# An antibody Fv against an arginine-bearing loop of a phosphocarrier protein

An arginine on a loop of the target, a phosphocarrier protein from Alphaproteobacteria, met aspartates from both chains of the starting antibody Fv. Around it lay more arginines, a histidine and a helical patch rich in methionine. All structures and binding effects described here came from computation, and experiments might show otherwise.

Target sequence: MPVSNTSMSPATFWADDGTAGIVDRNSPDTPKTPGAPARQVTIVNRRGLHARASAAFARAAGAFRAEITVAKDDMSVPATSIMGLMMLGAARGDSIRLEATGDDAEAALVALETLVTERFGESE

Starting Fv: VH: EVQLVQSGAEVKKPGSSVKVSCKASGGNFRNYTISWVRQAPGQGLEWMGGIYLLVGLANYAQKFQGRVTITADESTSTAYMELSSLRSEDTAVYYCAREKEGDHDYGASWGQGTLVTVSS VL: NFMLTQPHSVSESPGKTVTISCTRSSGSIDSEYVYWYQQRPGSAPTTVIYRDSKRPSGVPDRFSGSIDSSSNSASLTISGLKTEDEADYYCQSDDSRRHIQVFGGGTKLTVL

Backbone model:
């Protein structure tokens, strides 16, 4: 029996029965709340959503009066959860879906998309 | 520059556990990832696991899952690796290595190594 | 997971150039940074190349790193080879999706 990355690794949460710490069955292309602002964003920095990038993303998201989710494949996590963001396993070239509700929803999506497209401030 | 100082050599019996420490000086401890890499005599480097201190997340190579625990104490700037159920093939030099992410990533800095000998 | 494959050994004469390859088994070599470590006998490894091609302070410019997308490999090139370059060399890359590190098997460089 492989006891692969079953402890703290993102890969271990869905290895055998699809169970994960935070599992959302919404697809990346289907808004959780109909009509809510949403954006599809491609990861462009070399390292993707590594620990520092995830922390920067979560900090930026937390500055807005908005409830923001980030989805990839069949997993969706709160934008303010660093562990959740890392569990997405989003690498360069992967697409993530941002969905926001609240007073600052559109402003939050613009800011987060910009952070991603500017590579989280990394030179590559 | 960051210095990594590891605990001294240990001789262990099969079935026991070992806990190796790695004390970092310089820099902000939380901004780093600490990895543990071992090297059996005459063999190559083998990644065992690491801890992402910024987020408090430890991750392990599948081979060591269930036997290795990596922790850290920010107040002493010290990371620990504990390997349990020791066997003779666990005889190796155990290194800690430290790195930053992003534009401040200048590659890993390595501790001096800790020889662990497992003998019956 | 992917593997990084290196030749077991390479040798070359002082003053010449040697290239050590590091081939990635699945996924693109371009998807992750490659690092190179030198380990002299009895010593801890030290970084000679980080993030594909960059040299830490103190590493001579005769050490260079490169990426070849067509062969899905990275290379460490040492020109003007010196006897002090005799060491084991390891490539390393991350699996950013699984947040783990992967080391190559290592290459013993002999300077004849």
């Amino acid at each position: 029996m492989p006891v692969s990355n079953t402890s703290m690794s993102p890969a271990t949460f869905w290895a055998d029965d699809g169970t994960a710490g935070i599992v959302d069955r919404n697809s990346p292309d289907t808004p959780k709340t109909p009509g809510a602002p949403a954006r599809q964003v491609t990861i462009v920095n070399r390292r993707g959503l590594h620990a520092r990038a995830s922390a920067a993303f979560a900090r930026a998201a937390g500055a807005f009066r908005a409830e923001i989710t980030v989805a990839k494949d069949d997993m969706s996590v709160p934008a303010t959860s660093i562990m959740g963001l890392m569990m997405l396993g989003a690498a360069r070239g992967d697409s993530i879906r941002l969905e926001a509700t609240g007073d600052d929803a559109e402003a939050a999506l613009v800011a987060l998309e910009t952070l991603v497209t500017e590579r989280f401030g990394e030179s590559e | 520059e960051v210095q990594l100082v590891q605990s001294g050599a240990e001789v262990k019996k099969p079935g026991s556990s070992v806990k190796v420490s790695c004390k970092a000086s310089g820099g902000n401890f939380r901004n780093y990832t600490i990895s543990w890499v071992r090297q059996a005599p005459g063999q190559g480097l083998e990644w065992m696991g690491g801890i992402y201190l910024l987020v408090g997340l430890a991750n392990y190579a599948q081979k060591f899952q269930g036997r290795v625990t990596i922790t850290a104490d920010e107040s002493t700037s010290t990371a620990y690796m504990e390997l349990s159920s020791l066997r003779s093939e666990d005889t190796a030099v155990y290194y800690c290595a430290r790195e930053k992410e992003g534009d401040h990533d200048y590659g890993a800095s390595w501790g001096q190594g800790t020889l662990v000998t497992v003998s019956s | 997971n992917f593997m990084l494959t290196q030749p077991h050994s390479v040798s070359e004469s002082p003053g010449k150039t040697v290239t050590i390859s590091c081939t990635r088994s699945s996924g693109s070599i371009d998807s992750e940074y490659v690092y190179w470590y030198q380990q002299r006998p009895g010593s801890a490894p030290t970084t000679v190349i980080y993030r594909d091609s960059k040299r830490p302070s103190g590493v001579p410019d005769r050490f260079s790193g490169s990426i070849d997308s067509s062969s899905n490999s990275a290379s460490l090139t040492i020109s003007g080879l010196k006897t002090e370059d005799e060491a084991d060399y390891y490539c390393q890359s991350d699996d950013s999706r699984r947040h783990i590190q992967v080391f190559g098997g290592g290459t013993k460089l002999t300077v004849l």

Antibody residues carry H: for the heavy chain or L: for the light chain, and target residues have no prefix. Numbering is sequential along each chain. Each mutant was built on and compared with the baseline, the best design up to that point.

## CDR-H3 and CDR-H2, with the neighboring light-chain loops

Changing H:His104 to Asp was predicted to be strongly advantageous. Neither side chain held a lasting contact with the target, so the contacts did not explain the gain. The Fv settled into a different position, and the added negative charge may have suited this arginine-rich site. This mutant became the baseline.

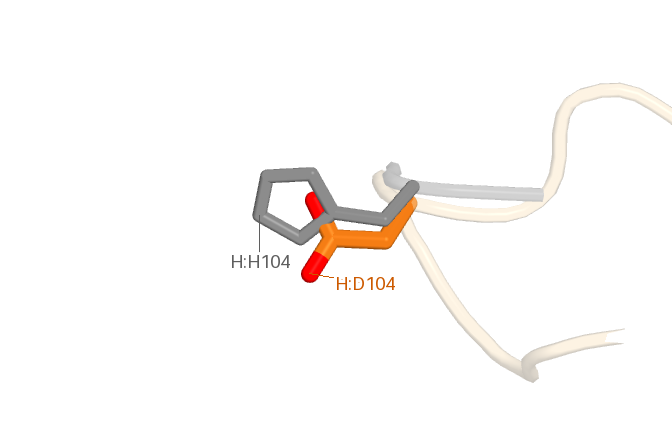
H:His104 to Asp, with the old binder overlaid on the new pose, the old side chain gray and the new one orange; target residues, otherwise blue, were too distant to draw. These views use one predicted model apiece and draw its polar contacts as dashes; a bond that most other predictions lack is treated as absent in the text.

Pairing H:Leu57 to Met with L:His99 to Gln was computed to be unfavorable. The methionine reached Met86 as well as Met83, but the glutamine only grazed Met86, where the histidine had rested and hydrogen-bonded to the backbone. That loss may have outweighed the extra nonpolar contact. Neither edit was kept.

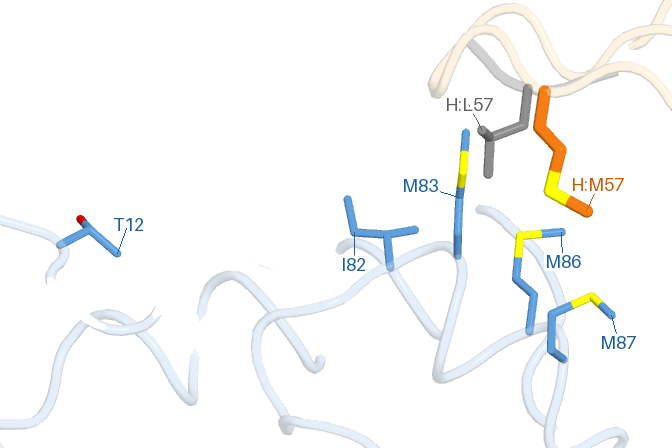
H:Leu57 to Met, beside target Ile82, Met83, Met86 and Met87.

Together, H:Leu57 to Ser and H:Ala58 to Asn were predicted to be severely damaging. Serine still touched Met83, while asparagine lost the alanine's faint contacts with Pro10 and Trp14. A small polar side chain is probably a poor partner for methionine, although either edit could have been responsible. The baseline stood.

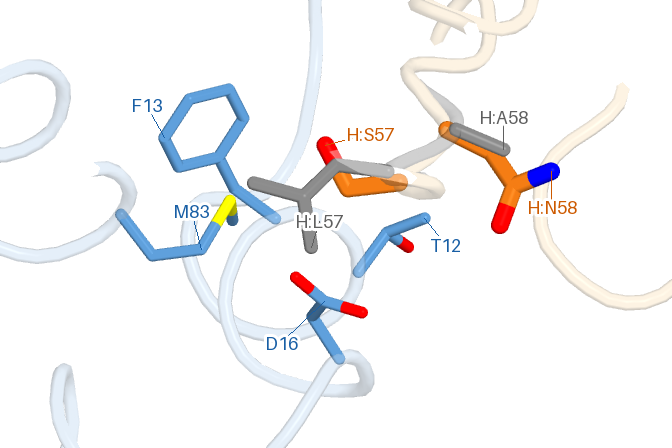
H:Leu57 to Ser and H:Ala58 to Asn, with the old binder overlaid, near target Thr12, Phe13, Asp16 and Met83.

The mutant combining H:Gly56 to Met with H:Glu101 to Asp was computed to be favorable. Position 56 made no persistent contact in either form. The glutamate had hydrogen-bonded to His50 and the backbone of Arg52. The shorter aspartate kept a bond to His50, formed a salt bridge with Arg52 and added backbone hydrogen bonds to Arg47 and His50.

This richer network plausibly drove the gain, though the edits were not tested separately. As the complex rearranged, Arg47 also lost its salt bridge with L:Asp94 and came near the like-charged L:Arg51. Both edits were carried forward.

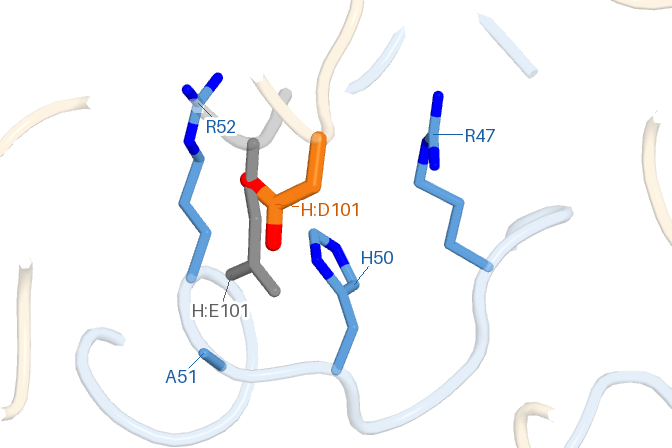
H:Glu101 to Asp, among target Arg47, His50, Ala51 and Arg52.

On its own, L:Tyr33 to His was predicted to be damaging, and it was dropped. Tyrosine had lain against Arg46, Arg47 and Glu124. Histidine preserved the Arg46 contact and a hydrogen bond to Glu124 but no longer covered Arg47, suggesting that the larger ring mattered. The Fv also moved, costing H:Asp101 its backbone hydrogen bonds and salt bridge.

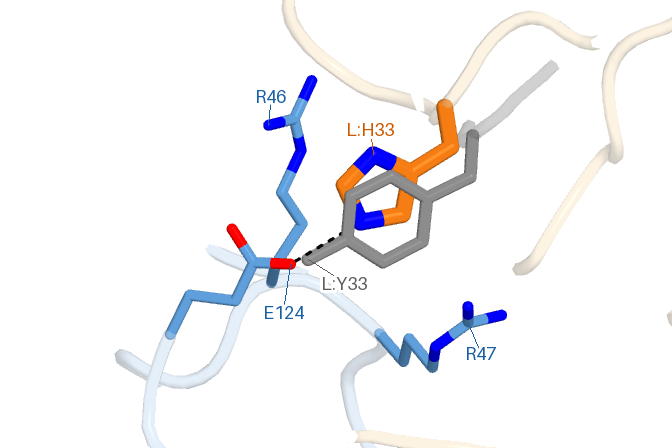
L:Tyr33 to His, next to target Arg46, Arg47 and Glu124.

## The heavy chain at the methionine patch and Arg52

Introducing H:Asn31 to Asp alongside H:Leu57 to Phe was predicted to be advantageous. Position 31 only brushed Arg52 before and after, and phenylalanine lay against Met83 and Met86, as leucine had in the baseline. The contacts thus offered no clear explanation. Aromatic rings pair well with methionine, and an acid can attract arginine from a distance, so either edit might have helped. Both entered the baseline.

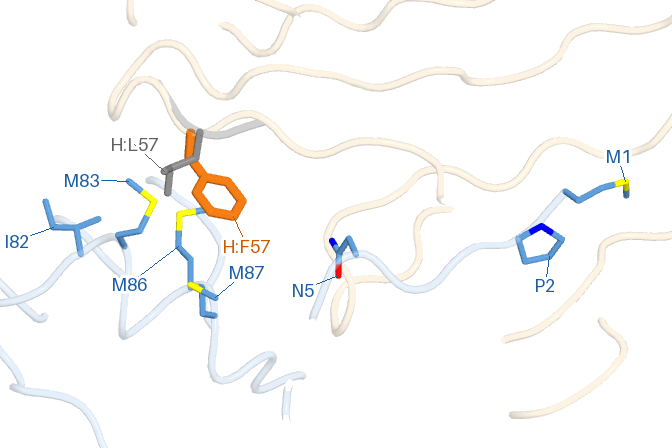
H:Leu57 to Phe, with target residues including Ile82, Met83, Met86 and Met87.

The edits H:Leu54 to Ile and H:Asp105 to Tyr were computed to be highly unfavorable as a pair. Position 54 stayed in marginal contact with Ala51 and Ala55, but tyrosine gave up the aspartate's salt bridge with Arg47 and found no stable partner. Losing that charge seemed the likelier cause, even though H:Asp101 now bridged to Arg47. The mutant was set aside.

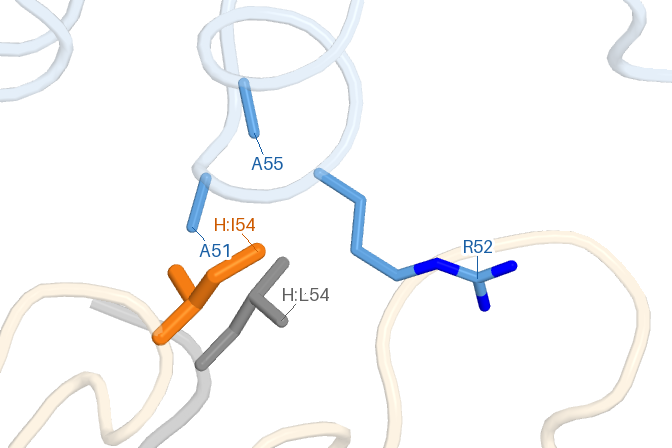
H:Leu54 to Ile, near target Ala51, Arg52 and Ala55.

Reverting H:Phe57 to Leu while changing H:Gly102 to Ser was predicted to be tolerated, with little net change. In an altered pose, leucine retained Met83 and traded Met86 for Ala11 and Phe13. Serine leaned on Arg52, which glycine had hardly reached, but the baseline's salt bridge from H:Asp104 to Arg52 disappeared. Gains and losses apparently cancelled, and the baseline remained.

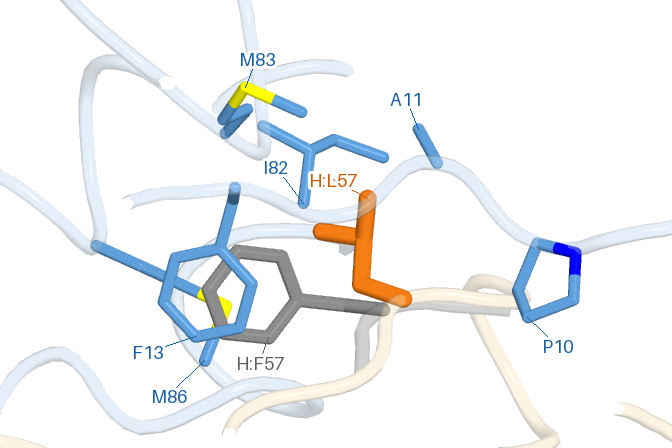
H:Phe57 to Leu, with the old binder overlaid, near target Ala11, Phe13, Met83 and Met86.

When H:Phe57 to Leu came with H:Gly102 to Asp, the result was computed to be about neutral. Leucine held Met83 but not Met86. The new aspartate formed a salt bridge with Arg52 while H:Asp104 lost its own, so one acid may simply have replaced another. Neither edit was adopted.

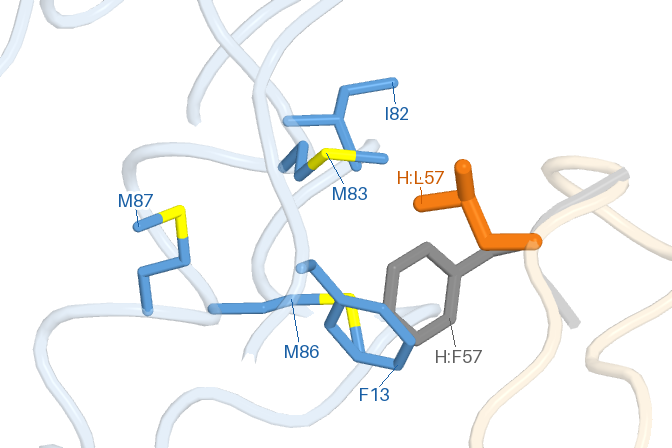
H:Phe57 to Leu, beside target Phe13, Ile82, Met83, Met86 and Met87.

## The light chain around Arg47 and the Gly89 loop

Combining H:Asp101 to Gln with L:Arg51 to Lys was predicted to be damaging. Glutamine kept the backbone hydrogen bond to Arg47 but lost the hydrogen bonds to His50 and the salt bridge with Arg52. Lysine stayed clear of Arg47, and L:Asp94 regained its bridge there, yet this apparently could not make up for the missing aspartate. The baseline was retained.

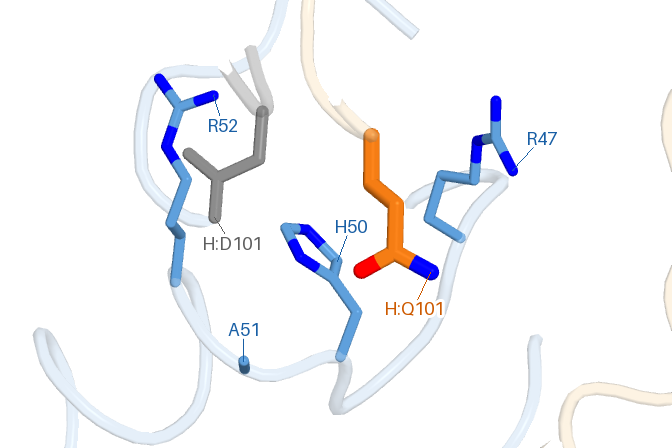
H:Asp101 to Gln, among target Arg47, His50, Ala51 and Arg52.

A mutant carrying L:Arg51 to Glu and L:Ile100 to His was predicted to be tolerated, without clear benefit. Glutamate turned a like-charge encounter with Arg47 into a salt bridge, while position 100 engaged nothing consistently. However, H:Asp101 lost its backbone hydrogen bonds to Arg47 and His50 and its bridge to Arg52, possibly offsetting the new attraction. The edits were not kept.

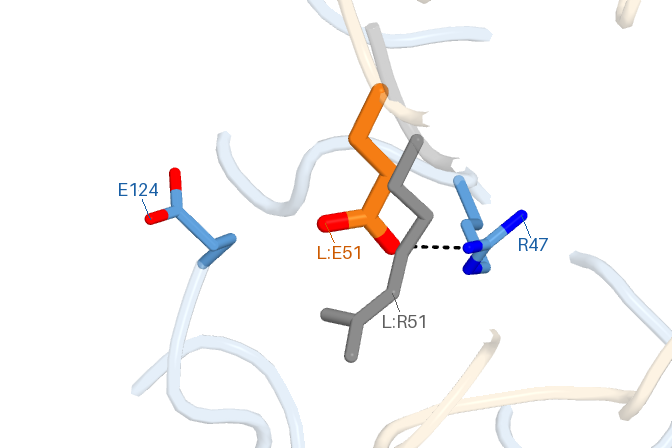
L:Arg51 to Glu, with target Arg47 and Glu124.

The single edit L:Ile100 to Val was computed to be essentially neutral. Neither residue had a regular partner on the target, so trimming one carbon probably mattered little. The baseline kept its isoleucine.

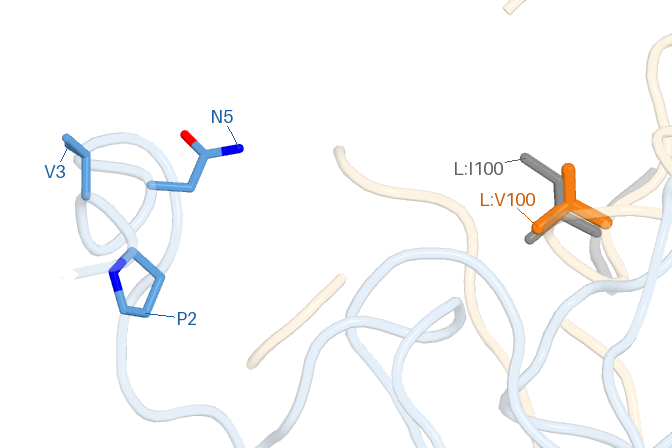
L:Ile100 to Val, near target Pro2, Val3 and Asn5.

Changing L:Ser31 to Tyr and L:Arg97 to Leu was computed to be unfavorable. Position 31 remained peripheral, skimming Arg46. The arginine had rested on Gly89 and Ala91 and formed a salt bridge with the target's Asp94, whereas leucine merely grazed Gly89. Lost reach and charge offered a likely explanation, though some heavy-chain contacts also broke as the Fv moved. Both edits were discarded.

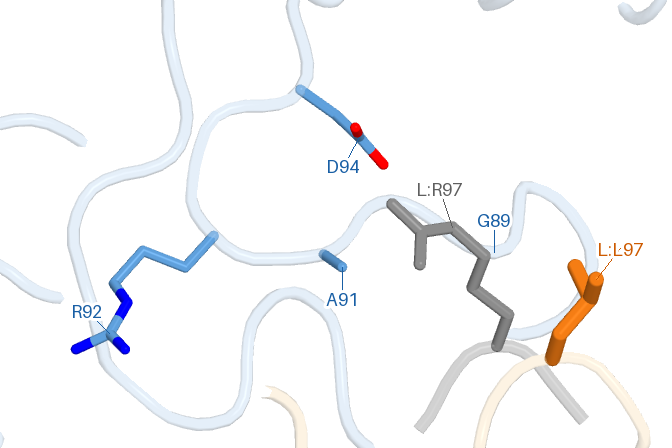
L:Arg97 to Leu, facing target Gly89, Ala91, Arg92 and Asp94.

Made jointly, L:Glu32 to Trp and L:Arg97 to Asn were predicted to be damaging. Position 32 kept its backbone hydrogen bond to Arg46. Asparagine sat against Gly89 but reached neither Ala91 nor Asp94, and H:Phe57 slipped off Met86. Both replacements of L:Arg97 therefore pointed to the value of its salt bridge, although neither was tested alone. The baseline was unchanged.

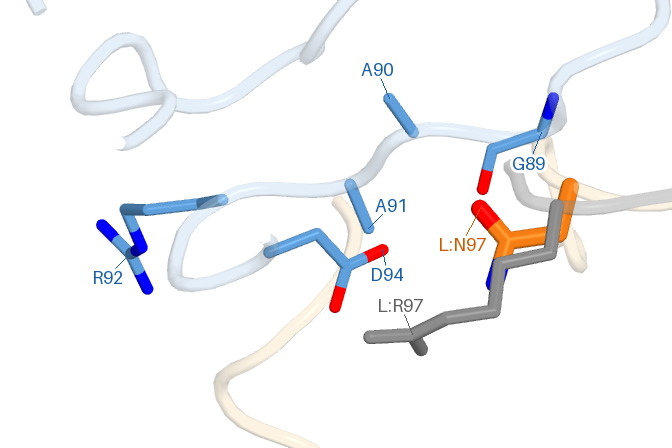
L:Arg97 to Asn, facing target Gly89, Ala90, Ala91, Arg92 and Asp94.

## The interface as a whole

The best design carried H:Asn31 to Asp, H:Gly56 to Met, H:Leu57 to Phe, H:Glu101 to Asp and H:His104 to Asp. It was computed to be far more favorable than the start, and its interface was modelled with confidence.

Final Fv: VH: EVQLVQSGAEVKKPGSSVKVSCKASGGNFRDYTISWVRQAPGQGLEWMGGIYLLVMFANYAQKFQGRVTITADESTSTAYMELSSLRSEDTAVYYCAREKDGDDDYGASWGQGTLVTVSS VL: NFMLTQPHSVSESPGKTVTISCTRSSGSIDSEYVYWYQQRPGSAPTTVIYRDSKRPSGVPDRFSGSIDSSSNSASLTISGLKTEDEADYYCQSDDSRRHIQVFGGGTKLTVL

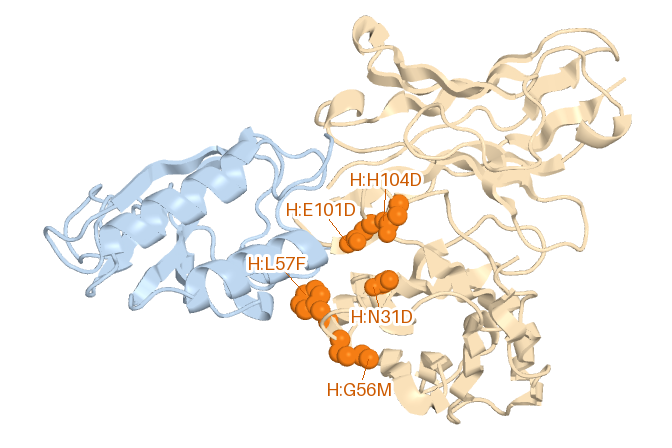
The whole final complex, with the target pale blue, the binder pale orange and side chains that differ from the start as orange spheres.

The predictions favored an acidic CDR-H3 facing the target's arginines: a short carboxylate at H:Asp101 for His50 and Arg52, another at H:Asp104 for Arg52, and H:Asp105 for Arg47. The helical patch appeared to prefer nonpolar or aromatic partners, with H:Val55 on Ile82, H:Tyr52 on Ala51 and Met86, and phenylalanine or leucine at heavy-chain position 57 on Met83. In the light chain, they favored keeping the broad ring of L:Tyr33 over Arg46 and Arg47, the long, positive L:Arg97 for Asp94, and the hydrogen-bonding L:His99 at Met86.

They argued against removing those charges, shrinking that ring or offering the methionines a small polar residue, though much of this evidence came from paired edits. Extra salt bridges brought no predicted gain when existing ones were lost in exchange.